# Nanobody substitutions against an archaeal clan AA aspartic protease

Target, a clan AA aspartic protease from Archaea: MNPYFLDDIPVLEVIIKNPVMNKVFPSEGTVIAILDTGFEGFLLIPEDVFKQLSFDELSLEQRELILANSLSIRSTGTFGEVVIPSLKNRFDGFIETIKGIEEIVVGTELIEKLRLTLDYCTRRIEVKSCKEV

Starting nanobody (both chains numbered sequentially): QVQLQESGGGLVQPGGSLRLSCIASGRTEDILAIGWFRQVPGKERTFVSGILWSIDPTYYVNSVKGRFTISRDRAKNTVYLQMNSLKPEDTAVYYCAARDEDTDEYYWGQGTQVTVSS

Structure prediction before any mutation:
């Protein structure tokens, strides 16, 4: 499924994996992730998704996330995989969670590995892997 | 297509050390991750530690972090698990497992027994 706008929000369909414990979310199909150039990480996921992937069983690291009002909050995470079926490609990066997050969010650490075009005039999104230039 | 051969298990006193080895052969260029799982009789295998083949991240469950160290020697297609400060609860059969790029399934070794007993 190609990327698209959902209520003016650019979204991407992804599959999330814990590569060392062979855990996958969702169990079937894909899940919607918000493309957010304001998130300076790789992937932010809800706590229940983090637990379903068994990331909470691993030794974890913390990062500091800066909120819009210059306050900070600590995230907890570890490395994992994101599969983007529309690109037929996968990416490795730091997958993290914070309390109260209900959305899956793709940040600049993943976006920087892509050629991304957001055309609000035509409501079209084009995504290509930099690897297939 | 990937074959795994474990070694290094045995009997050790609490607080002792063992080093497990896992040699991979066959189509090793497709390996994505190699790790160690352990199994106590009557229970399912559980993850212990893992390493990605092409990049540096290593993984540990909380109960072994700081006591166990995973490493690899790519020239020998070998993964090591250095197990220090062993406890009776570490007693299990330890399996090496590899996952390739094309499947979500593991290739498994035959297992090696680790027994920690006073």
């Amino acid at each position: 499924m190609n990327p698209y706008f959902l209520d003016d929000i650019p979204v991407l369909e992804v599959i999330i994996k814990n590569p060392v414990m062979n855990k996958v979310f969702p169990s079937e199909g894909t899940v919607i992730a918000i493309l957010d150039t304001g998130f300076e990480g790789f992937l932010l996921i809800p706590e229940d998704v983090f637990k379903q992937l068994s990331f909470d069983e691993l030794s974890l690291e913390q990062r500091e996330l800066i909120l819009a009002n210059s306050l900070s909050i600590r995230s907890t995470g570890t490395f994992g995989e994101v599969v983007i079926p529309s690109l037929k490609n996968r990416f490795d990066g730091f997958i993290e969670t914070i309390k109260g997050i209900e959305e899956i969010v793709v940040g600049t650490e993943l976006i920087e590995k892509l050629r991304l075009t957001l055309d609000y005039c035509t409501r079209r999104i084009e995504v290509k892997s930099c690897k297939e230039v | 297509q990937v074959q795994l051969q474990e070694s290094g298990g045995g009997l050790v006193q609490p607080g002792g050390s063992l080093r497990l080895s896992c040699i991979a052969s066959g189509r090793t260029e497709d390996i994505l991750a190699i790790g160690w799982f352990r199994q106590v009789p009557g229970k399912e295998r559980t993850f212990v530690s893992g390493i990605l083949w092409s990049i540096d991240p290593t993984y540990y469950v909380n109960s072994v972090k700081g006591r166990f160290t995973i490493s690899r020697d790519r020239a020998k297609n070998t993964v090591y698990l250095q197990m220090n400060s062993l406890k009776p609860e570490d007693t299990a059969v330890y399996y090496c497992a590899a996952r390739d790029e094309d499947t979500d399934e593991y290739y498994w070794g035959q297992g090696t027994q680790v027994t920690v007993s006073s």

All structures and effects here come from computational prediction, and none has been confirmed by experiment.

## The target's Pro19–Asn22 segment

The first candidate is G50P/Y106F. In the binder's CDR2, Gly50 grazes target Val20, while Tyr106 in CDR3 hydrogen-bonds to the Pro19 and Val20 backbone and rests on Asn22. This binder is predicted to fall far short of the parent sequence. No reliable pose emerges, leaving the cause open.

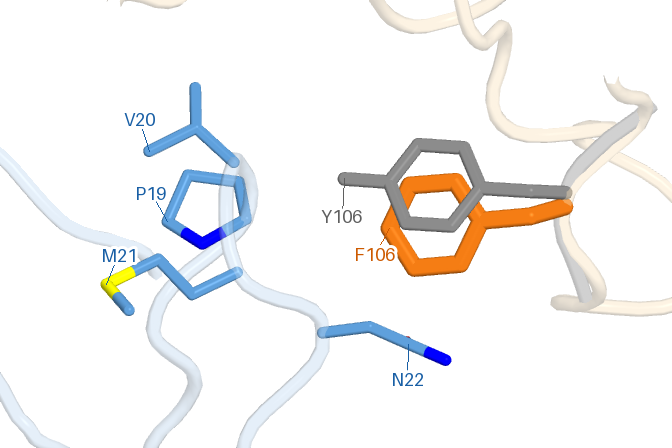
Y106F overlaid on the earlier pose beside Pro19 to Asn22, with the old side chain gray, the new orange and target residues blue. Here and below, any dashes link polar atoms that lie close in one sampled model; only those that persist from model to model count as bonds in the text.

G50F/Y59F changes Gly50 and the binder's Tyr59, which lies against target Val20, Leu58 and Phe79 and hydrogen-bonds to the Phe79 backbone. The result is a much looser predicted binder, again without a trustworthy pose. A ring may not fit where glycine sat.

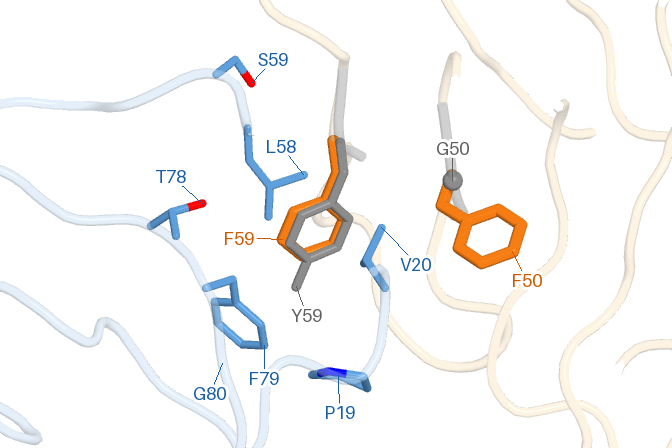
G50F/Y59F near target Val20, Leu58 and Phe79.

L52V/Y106W shortens CDR2's Leu52, which touches target Pro19, and enlarges Tyr106 beside Asn22. The binder is now expected to bind far less readily. Its placement is too uncertain to explain why.

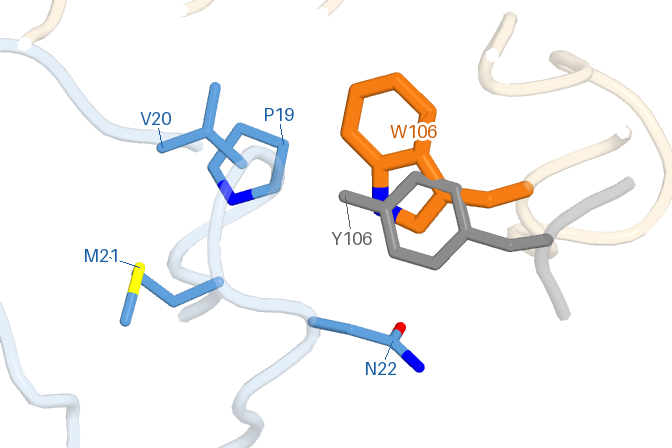
Y106W near target Pro19, Val20 and Asn22.

P57A/R99I replaces CDR2's Pro57, against target Phe79, and CDR3's Arg99, which hydrogen-bonds to the Pro19 backbone and touches Asn22 but sits near positively charged Lys17. Predicted affinity increases greatly, and this becomes the parent sequence. Ala57 keeps the Phe79 contact, Ile99 meets Val20, and binder Leu52 and Ser54 reach Asp92, although Tyr106 loses its bonds to Pro19 and Val20. Trading charge repulsion for nonpolar contact plausibly helps, but neither substitution is tested alone.

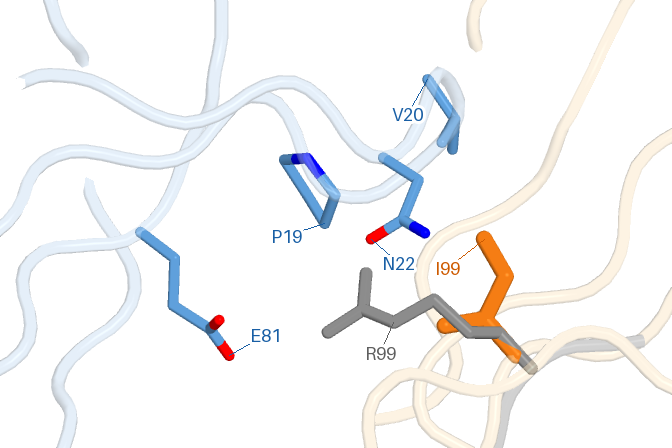
R99I near target Pro19, Val20 and Asn22.

## Around target Glu81, Arg90 and Asp92

L32K/E101I alters CDR1's Leu32, now against target Pro19 and Glu81, and CDR3's Glu101, whose backbone hydrogen-bonds to Arg90. The pair makes the modelled interaction stronger and is carried forward. Lys32 forms a salt bridge with Glu81, and Ile101 adds packing on Arg90 to the backbone bond. These gains apparently outweigh placing Lys32 near the like charges of Lys17 and Arg90.

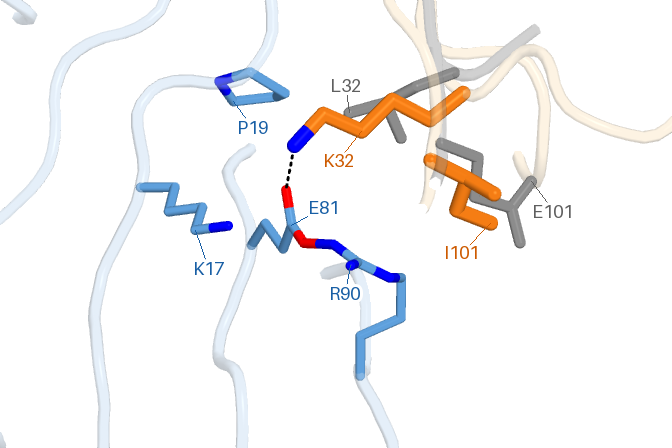
L32K/E101I near target Lys17, Pro19, Glu81 and Arg90.

L52M/Y59R replaces binder Leu52, against target Pro19 and Asp92, and Tyr59, against Val20, Leu58 and Phe79. Applied to the parent sequence, it is predicted to disfavor binding heavily. No dependable pose results; a charge may suit that nonpolar patch poorly.

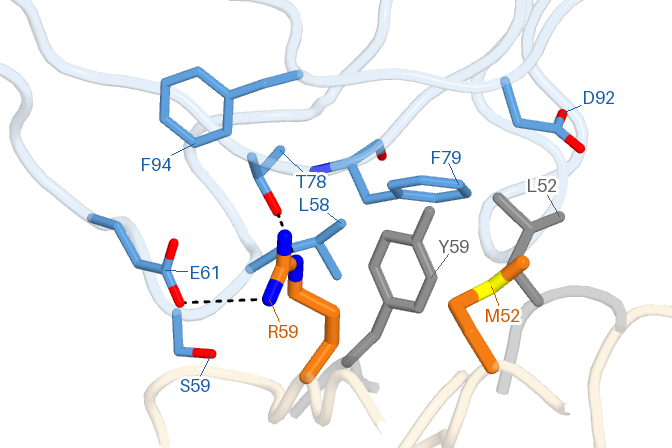
L52M/Y59R near target Leu58, Phe79 and Asp92.

I101W/D104T changes two CDR3 residues: Ile101, on target Arg90, and Asp104, which pairs with Lys17. This binder underperforms the parent sequence in the prediction. Trp101 retains the Arg90 contacts and Thr104 keeps a backbone bond to Asn22, but the Lys17 salt bridge disappears, a likely cost.

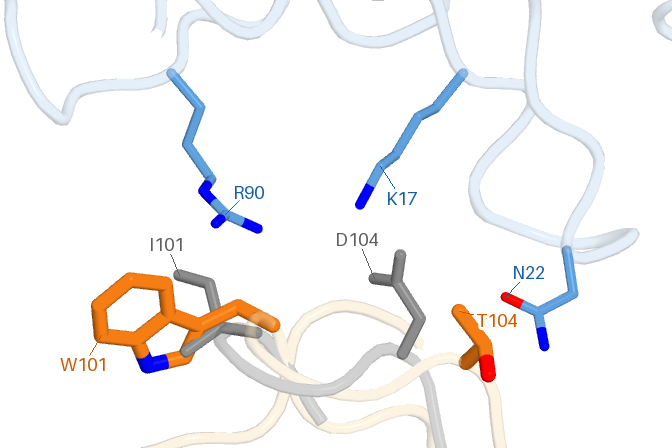
I101W/D104T near target Lys17, Asn22 and Arg90.

A33S/W53V replaces CDR1's Ala33, which only brushes target Pro19 and Val20, and CDR2's Trp53, which has no consistent partner. It yields a tighter predicted binder and becomes the parent sequence. Ser33 hydrogen-bonds to the Pro19 backbone and nestles against Val20, while Val53 also lacks a steady contact. A small hydroxyl appears to suit this spot, though an indirect contribution from Val53 remains possible.

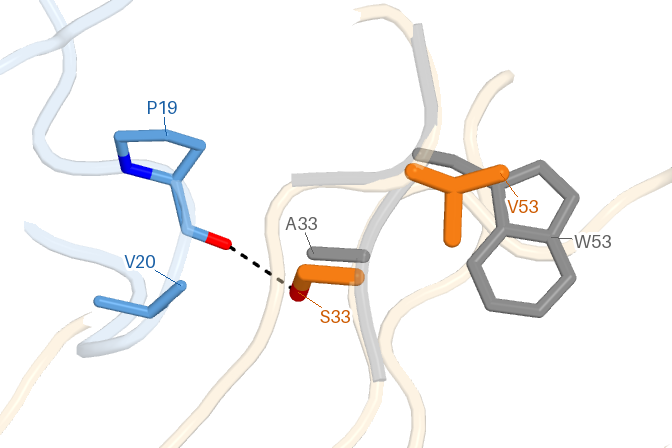
A33S/W53V with target Pro19 and Val20.

L52R/Y59S makes both sites polar: binder Leu52 on target Pro19 and Asp92, and Tyr59 on Val20, Leu58 and Phe79. The binder is expected to bind much less readily. Arg52 gains salt bridges to Glu81 and Asp92, but Ser59 retains only Val20, and framework Asn62 and Lys65 lose hydrogen bonds to target Glu57 and Ser59. The new ion pairs may not repay the cost of accommodating arginine.

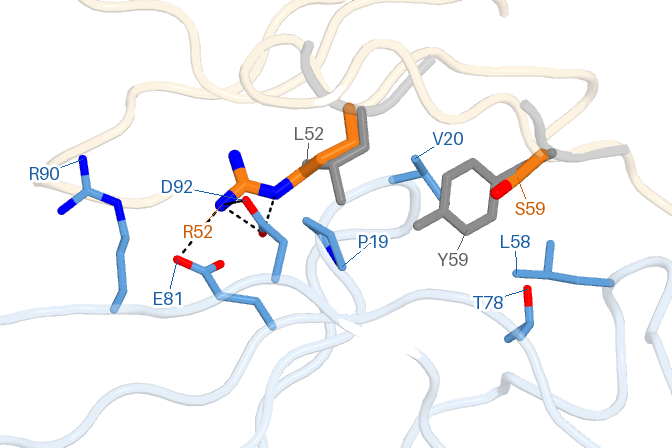
L52R/Y59S near target Pro19, Val20, Glu81 and Asp92.

S33R/S54G removes the binder serines that hydrogen-bond to the target's Pro19 backbone and to Asp92. Computed affinity decreases sharply. Arg33 reaches Asp92 and the Gly80 backbone, Gly54 has no stable contact, and the pose shifts, separating binder Lys32 from Pro19 and Phe47 from Met21. Arginine may be too long for the original arrangement.

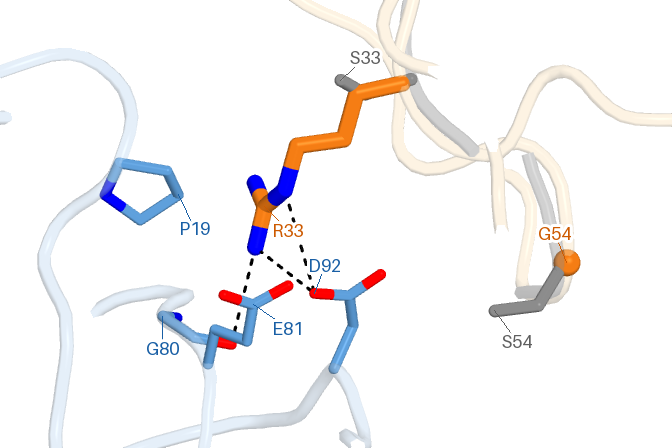
S33R/S54G near target Pro19, Gly80 and Asp92, with the old binder overlaid on the new pose.

Y59Q/I101L exchanges the binder's ring on target Val20, Leu58 and Phe79, along with its isoleucine on Arg90. The modelled interaction is weaker than that of the parent sequence. Gln59 keeps Val20 and the Phe79 backbone bond and adds a bond to Thr78, but no longer rests on Leu58 or Phe79. Leu101 still touches Arg90. Either a poorly placed polar group or leucine's different shape could be responsible.

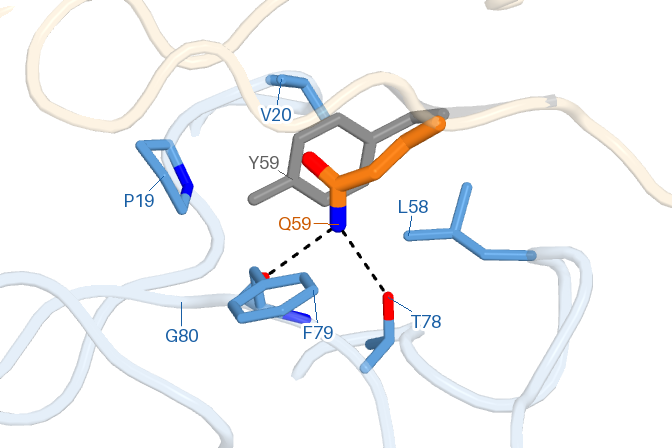
Y59Q near target Val20, Leu58, Thr78 and Phe79.

K32W/S54R replaces binder Lys32, on target Pro19 and paired with Glu81, and Ser54, bonded to Asp92. The pair is predicted to disfavor binding. Trp32 contacts Glu81 and Arg90, and Arg54 bonds to the Arg90 backbone and forms a salt bridge with Asp92. Losing the Glu81 salt bridge, the Pro19 contact and Ile99's packing on Val20 probably costs more.

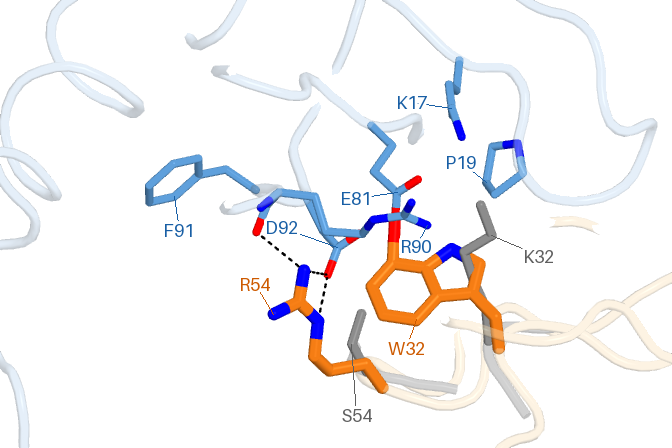
K32W/S54R near target Pro19, Glu81, Arg90 and Asp92.

## Between target Pro19 and Phe79

S33D/L52F changes binder Ser33, bonded to the target's Pro19 backbone, and Leu52, against Pro19 and Asp92. This binder trails the parent sequence by a wide predicted margin. Asp33 loses the bond and sits near Glu81, where repulsion is likely. Phe52 extends to Phe79 and Gly80, while binder Tyr59 loses its hold on Phe79.

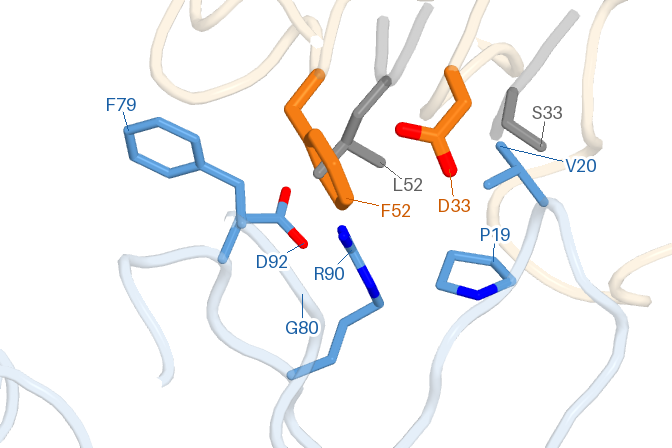
S33D/L52F near target Pro19, Phe79, Gly80 and Asp92.

I55V/Y59A trims two CDR2 side chains: Ile55, on target Phe79 and Asp92, and Tyr59, on Val20, Leu58 and Phe79. The result is predicted to bind about as tightly as the parent sequence, which stays in place. Val55 keeps both contacts, whereas Ala59 merely skims Val20 and Leu58. The ring thus seems dispensable here, so its absence alone is an unlikely explanation for the earlier losses.

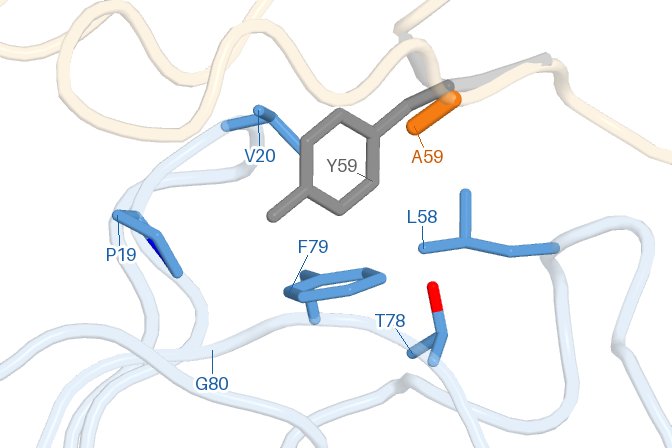
Y59A near target Val20, Leu58 and Phe79.

L52F/I99T alters binder Leu52, on target Pro19 and Asp92, and Ile99, on Val20 and Asn22. The binder is expected to bind less readily. Phe52 adds a contact with Gly80, but Thr99 touches only Asn22. Lost nonpolar contact with Val20 may matter, although the bulkier Phe52 could also contribute.

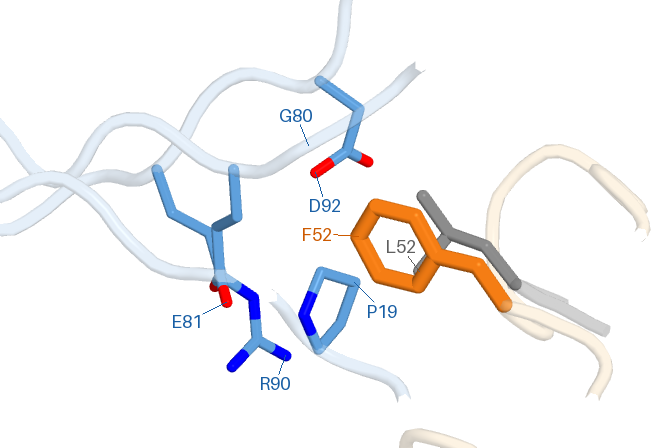
L52F near target Pro19, Gly80 and Asp92.

L52P/Y59N replaces binder Leu52, beside target Pro19 and Asp92, and Tyr59, beside Val20, Leu58 and Phe79. Predicted affinity drops steeply. Pro52 contacts Val20 and Phe79 instead, and Asn59 retains only Leu58. Binder Ile55, Ala57 and Tyr60 each lose a contact, suggesting that proline distorts CDR2.

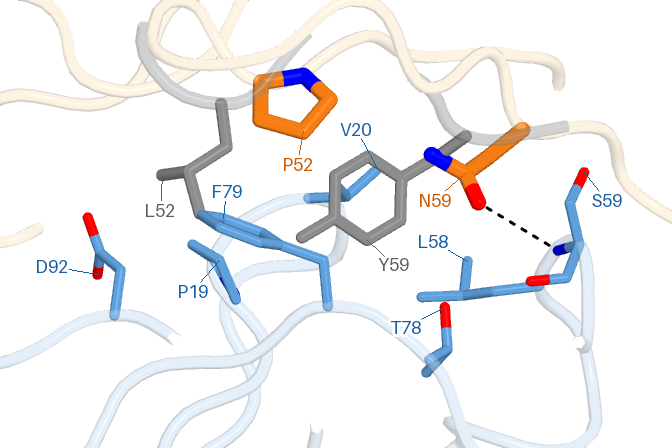
L52P/Y59N near target Pro19, Val20, Leu58 and Phe79.

Y59N/I99H changes two binder residues on target Val20: Tyr59, which also meets Leu58 and Phe79, and Ile99, which also meets Asn22. The modelled interaction becomes much weaker. Asn59 bonds to Thr78 but leaves Phe79. His99 trades its packing for a bond to the Pro19 backbone, and binder Ser33 loses both Pro19 and Val20. Histidine may be displacing the serine from its partner.

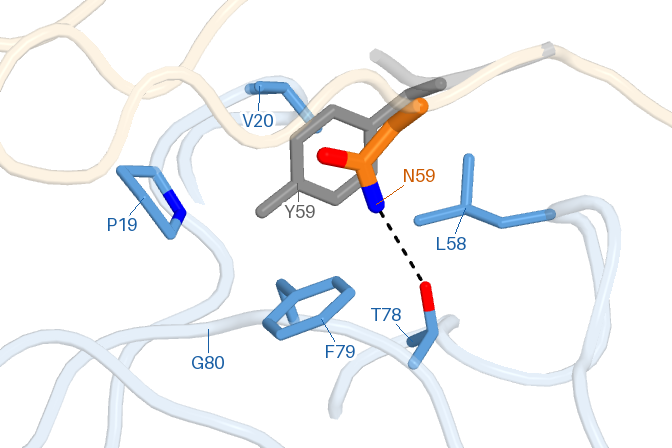
Y59N near target Val20, Leu58, Thr78 and Phe79.

## The whole interface

The best design carries L32K/A33S/W53V/P57A/R99I/E101I. It has a confidently modelled interface and is predicted to bind far better than the start.

Final sequence: QVQLQESGGGLVQPGGSLRLSCIASGRTEDIKSIGWFRQVPGKERTFVSGILVSIDATYYVNSVKGRFTISRDRAKNTVYLQMNSLKPEDTAVYYCAAIDIDTDEYYWGQGTQVTVSS

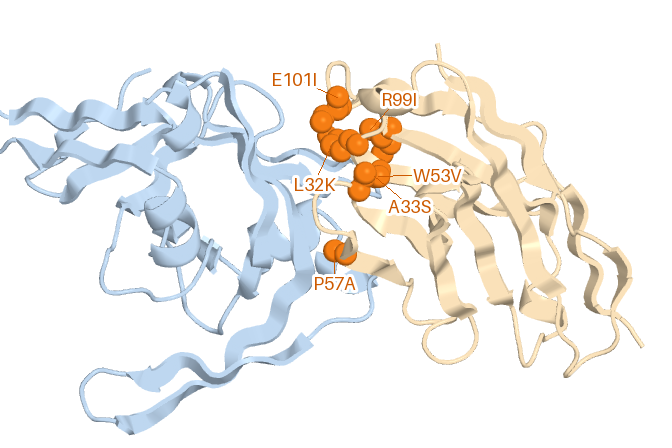
The final complex, with the target pale blue, the binder pale orange and side chains that differ from the start as orange spheres.

The predictions favor compact side chains against the target's Pro19–Asn22 loop: a serine at binder position 33 to bond with the backbone, leucine at 52 and isoleucine at 99, supported by Phe47 and Tyr106. Nearby, they favor binder Lys32 opposite Glu81, Asp104 opposite Lys17, Ser54 bonded to Asp92 and Ile101 against Arg90. Target Phe79 is covered by binder Ile55, Ala57 and Tyr59, though valine at 55 with alanine at 59 is tolerated. Framework Tyr60, Asn62 and Lys65 add hydrogen bonds around target Asp56 to Ser59.

Because substitutions come in pairs, these preferences are inferences. The predictions argue against replacing Gly50 or Leu52, placing a charge at 33, or using polar replacements at 59 and 99. They also caution against chasing salt bridges to target Asp92 with arginine: each candidate that forms one gives up existing contacts and is predicted to bind more weakly.